Side-chain swaps in a minibinder against an ascorbate-specific EIIA component

The surface covered by the binder was a largely hydrophobic patch of helix, strand and loop, edged with polar and charged side chains, on the ascorbate-specific PTS system EIIA component from Microbacteriaceae. The 94-residue minibinder lay across it mainly through its third helix. All complexes described here were computed models, and the binding outcomes were predicted from them rather than measured.

Target sequence: MPLDALPDEAVTLHYRAASWREAVMEAGRALERIGAVDAVYSRRMVEQVDVLGPYIVIAPGIALAHARPGNDVFATGLSVVTLATPVAFGHRTNDPVSVVIGIAALRSSGHLDVVSGLADVLIRPDAVGALTAVRTLRGINAILTGSERK

Starting binder sequence: MDIDLLDAEKVFKKYGVTEDKELYKEVFKKTVKDLSPSIEELISDPKNRKRLRKKVTLMFKIQVNYDFPDFNYKQMFILEKMFDAFLDELLKKN

Each round was built on and compared with the running best, initially the starting design. The first swap, D70F, was predicted to be tolerated. Asp70, in the loop after the binder's third helix, had formed a salt bridge with target Arg68, whereas phenylalanine only grazed target Leu52. The bridge therefore seemed dispensable, but the swap offered no advantage and was not kept.

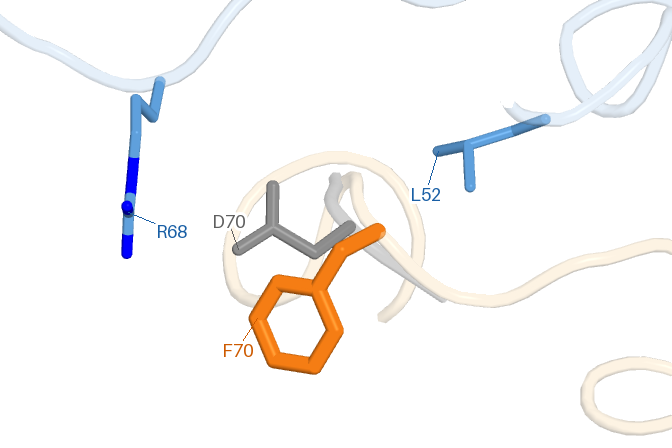
The D70F swap, with the old side chain in gray, the new one in orange, and target Leu52 and Arg68 in blue. Each close-up shows one of several predicted models, with close polar atoms joined by dashes; the text follows the consensus of the predictions, so the two can differ.

K54V, in the third helix, brought a predicted loss and was dropped. Both side chains rested against target Ile123, so the contacts did not explain the result. Valine's branched shape may have suited the helix less well.

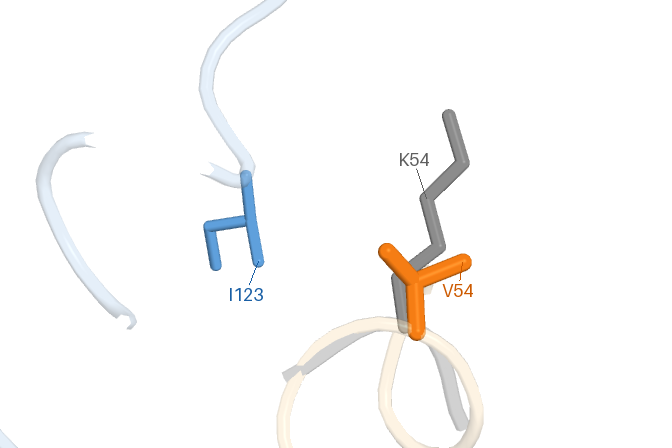
The K54V swap beside target Ile123.

M59L and F71V together left predicted binding about level, and the pair was set aside. In the third helix, Leu59 retained methionine's contacts with target Val115 and Ala119 but not Ser116, while loop position 71 stayed marginal. Binder Asn72 and Tyr73 gained contacts around target Leu52 and Pro54, perhaps balancing the hydrogen bonds lost by binder Gln63 and Tyr66.

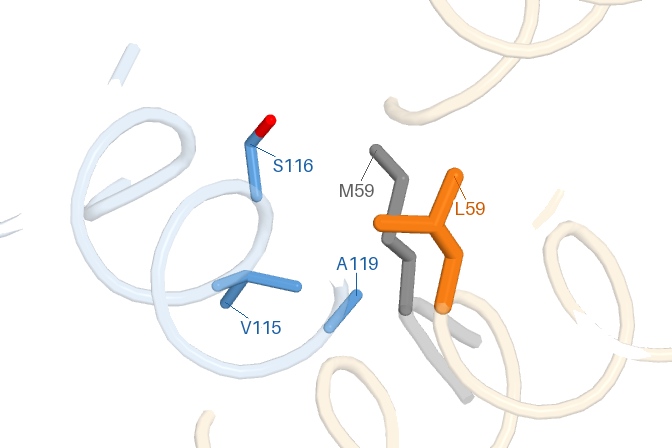
The M59L swap with target Val115, Ser116 and Ala119.

R51E was predicted to make little difference. Glutamate lay against target Ile123 as arginine had, and binder Asn65 gained a hydrogen bond to the backbone of target Tyr55. Positive charge appeared unnecessary at this point in the third helix, and the running best stood.

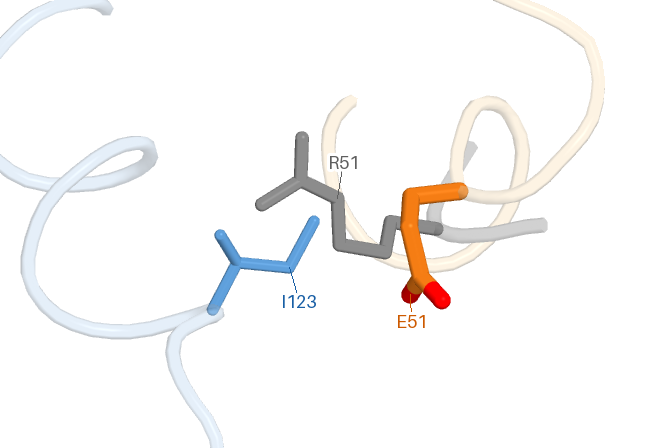
The R51E swap next to target Ile123.

At the same position, R51Y was also predicted to be tolerated, without being adopted. Tyrosine made no lasting contact with the target, suggesting that arginine's contact with target Ile123 had contributed little.

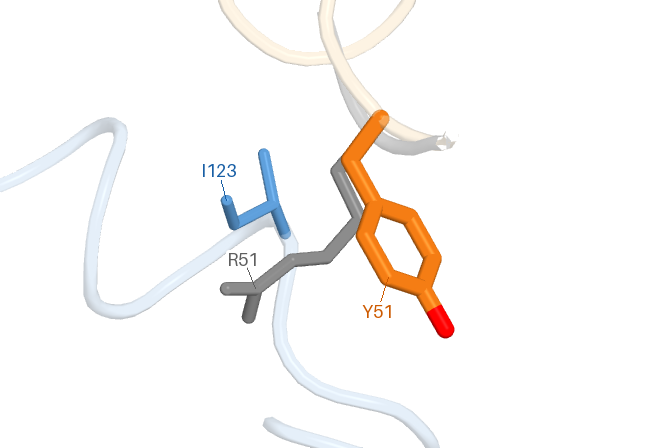
The R51Y swap and target Ile123.

Y73S, in the fourth helix, gave neither a predicted gain nor a loss and was not retained. Tyrosine had leaned on target His91, while the small serine merely brushed target Leu52 and Tyr55. The ring seemed inessential in this background.

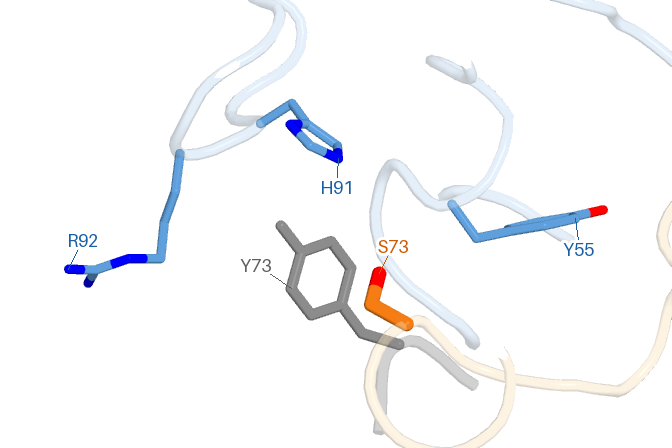
The Y73S swap with target Tyr55, His91 and Arg92.

F71V alone was predicted to bind more tightly and became the running best. Neither side chain made much contact, so the effect was probably indirect, with a smaller loop residue letting its neighbours settle differently. Binder Lys55 now reached target Ser116, binder Leu58 met target Ile58, and binder Tyr73 hydrogen-bonded to the backbone of target Arg92, although binder Tyr66 lost its bond to the backbone of target Ala105. By inference, M59L had cancelled this benefit in the earlier pair.

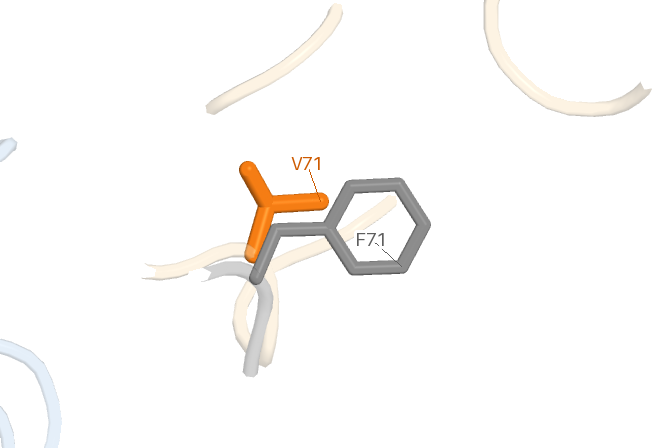
The F71V swap in close-up.

With Val71 in place, F77L was predicted to be neutral and was left out. Neither residue at this fourth-helix position engaged the target consistently, which fitted the lack of effect.

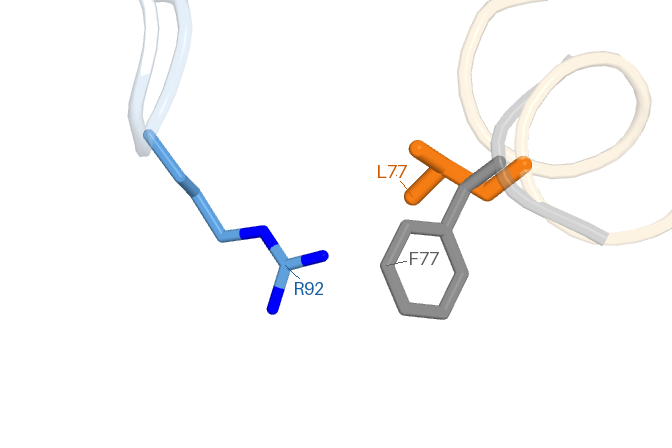
The F77L swap with target Arg92.

R51H was predicted to be damaging and was discarded. Histidine sat more closely against target Ile123 than arginine had, but binder Leu58, Lys61 and Ile62 all lost their packing against target Ile58. That loss may have outweighed new hydrogen bonds to target Tyr55 and Arg68. Removal of arginine was an unlikely cause in itself, since glutamate and tyrosine had been tolerated in the starting design.

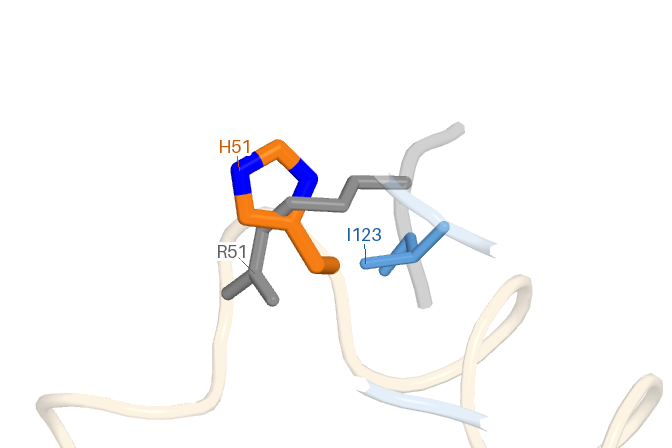
The R51H swap beside target Ile123.

The Y66S variant was predicted to bind more weakly, so tyrosine stayed. From the third helix, its ring had pressed against target Ile103, Ala105 and His111, whereas serine only skimmed target His66, Ser108 and His111. The hydrogen bond from binder Tyr73 to target Arg92 also disappeared. Serine was probably too small and polar to fill this site.

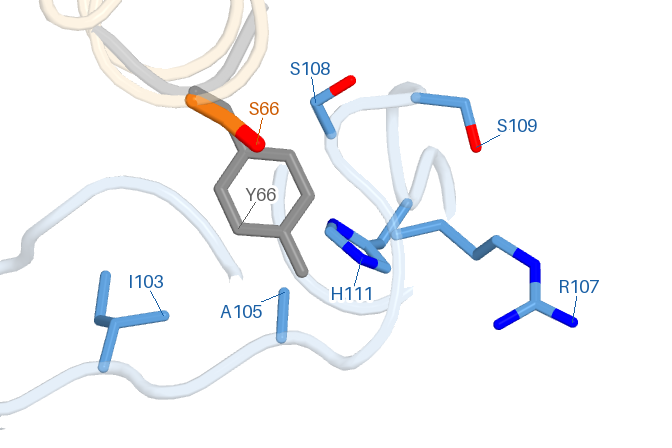
The Y66S swap among target Ile103, Ala105, Arg107, Ser108, Ser109 and His111.

The next round combined I62M and D67M, both in the third helix, for a predicted gain, and both were carried forward. Met62 kept isoleucine's contacts with target Ile58, Leu64 and Val115 and extended to Leu118 and Ala119, as a longer, flexible hydrophobic chain can. Position 67 exchanged faint contact with target Ser108 and Ser109 for an equally faint one with His111. Fuller packing by Met62 was a plausible cause, but neither swap was tested alone.

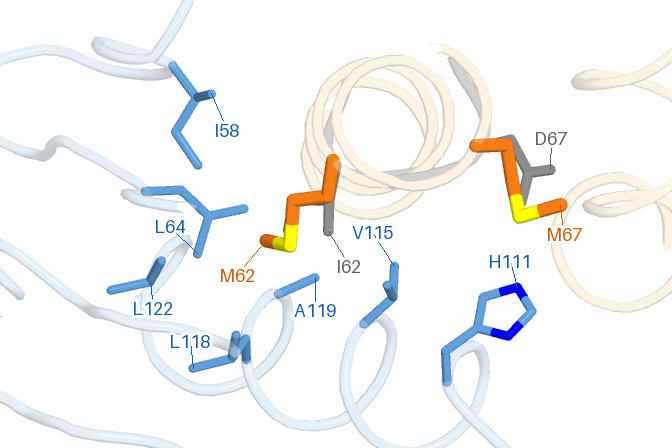
The I62M and D67M swaps with target Ile58, Leu64, His111, Val115, Leu118, Ala119 and Leu122.

N65M was predicted to be advantageous and entered the running best. Asparagine, in the third helix, had contacted target Tyr55 and His66, with a hydrogen bond from its backbone to the latter. Methionine lacked that bond but kept both neighbours and added target Ile56, Ile58 and Leu64. A nonpolar chain apparently suited these surroundings better, even though binder Lys54 lost a hydrogen bond to the backbone of target Ile123.

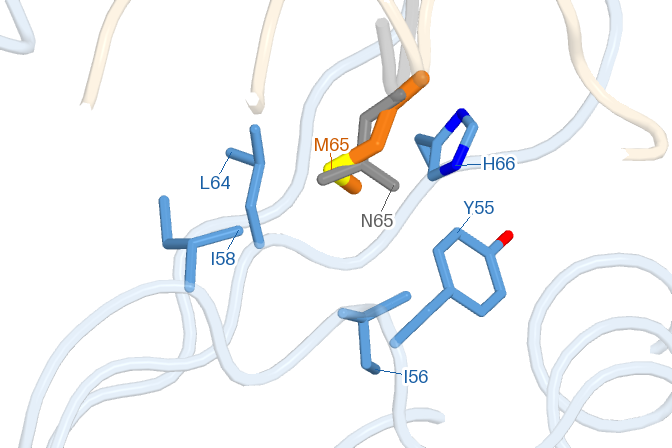
The N65M swap with target Tyr55, Ile56, Ile58, Leu64 and His66.

A predicted loss followed M59F, which was rejected. Methionine had lain on target Val115 and Ser116, while phenylalanine shifted to Leu112 and Val115. Binder Lys55 lost its hydrogen bond and packing with target Ser116, and binder Tyr66 parted from target Ala105. The rigid ring may have disturbed the seating of the helix.

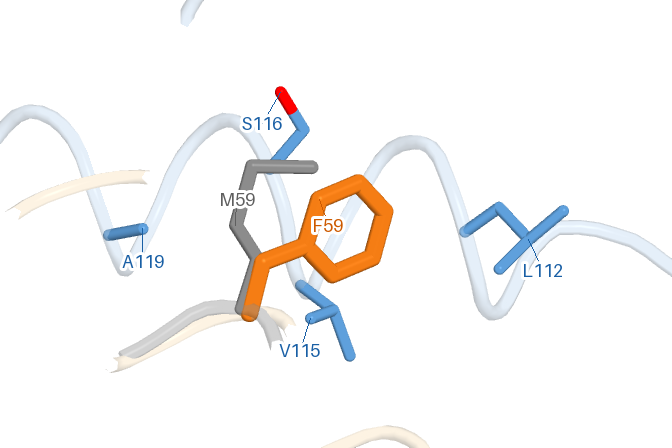
The M59F swap facing target Leu112, Val115, Ser116 and Ala119.

D34E, in the second helix, left predicted binding essentially unchanged and was not kept. Both acidic side chains only just reached target Leu112, so the extra length found no new partner.

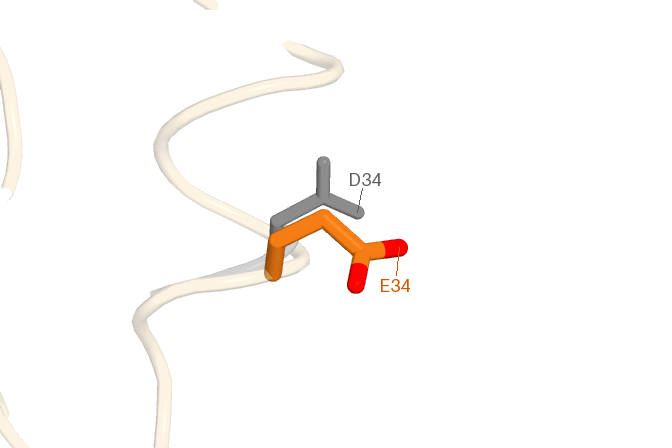
The D34E swap in close-up.

Y66L was predicted to be tolerated, leaving the running best in place. Tyrosine had contacted target Ala105 and His111, and leucine settled against target His66, Ile103 and His111. Set beside the serine result, this suggested that hydrophobic bulk mattered more than an aromatic ring or a hydroxyl group.

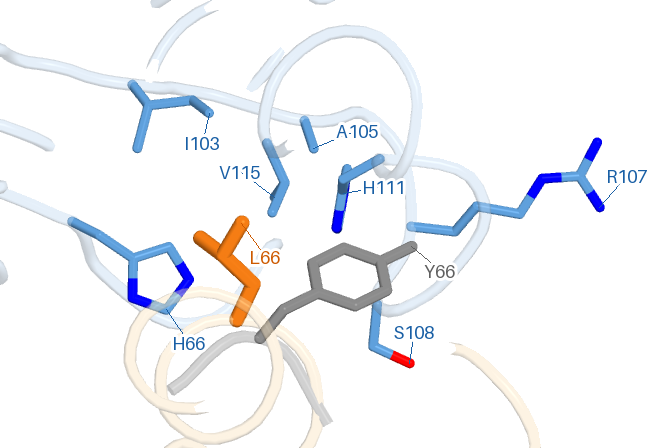
The Y66L swap among target residues including His66, Ile103, Ala105 and His111.

The best design overall carried I62M, N65M, D67M and F71V. It was predicted to bind far more tightly than the starting design, and its interface was modelled with confidence.

Final binder sequence: MDIDLLDAEKVFKKYGVTEDKELYKEVFKKTVKDLSPSIEELISDPKNRKRLRKKVTLMFKMQVMYMFPDVNYKQMFILEKMFDAFLDELLKKN

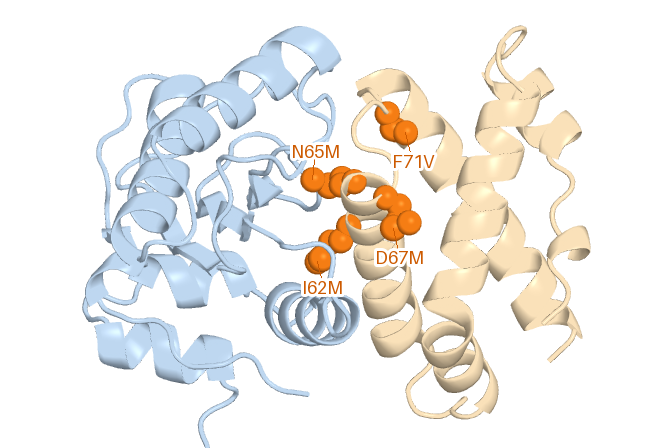
The whole final complex, with the target in pale blue, the binder in pale orange, and side chains that differ from the start as orange spheres.

Taken together, the predictions favored a third helix that presented long, flexible hydrophobic side chains to the patch around target Ile58, Leu64 and Val115. On the binder, this meant methionine at 65, methionine at 62 (tested only alongside Met67), a retained Met59, and a bulky tyrosine or leucine at 66, with valine preferred to phenylalanine at loop position 71. Binder Leu58 extended the hydrophobic face, while binder Lys55, Lys61 and Gln63 made polar contacts with target Asp120, the Ile58 backbone and His111 respectively, though none of these was varied. Binder positions 34, 70, 73 and 77 accepted the swaps tried. The predictions argued against serine at 66, phenylalanine at 59, valine at 54 and histidine at 51, and favored keeping the helix closely seated on the target's hydrophobic patch.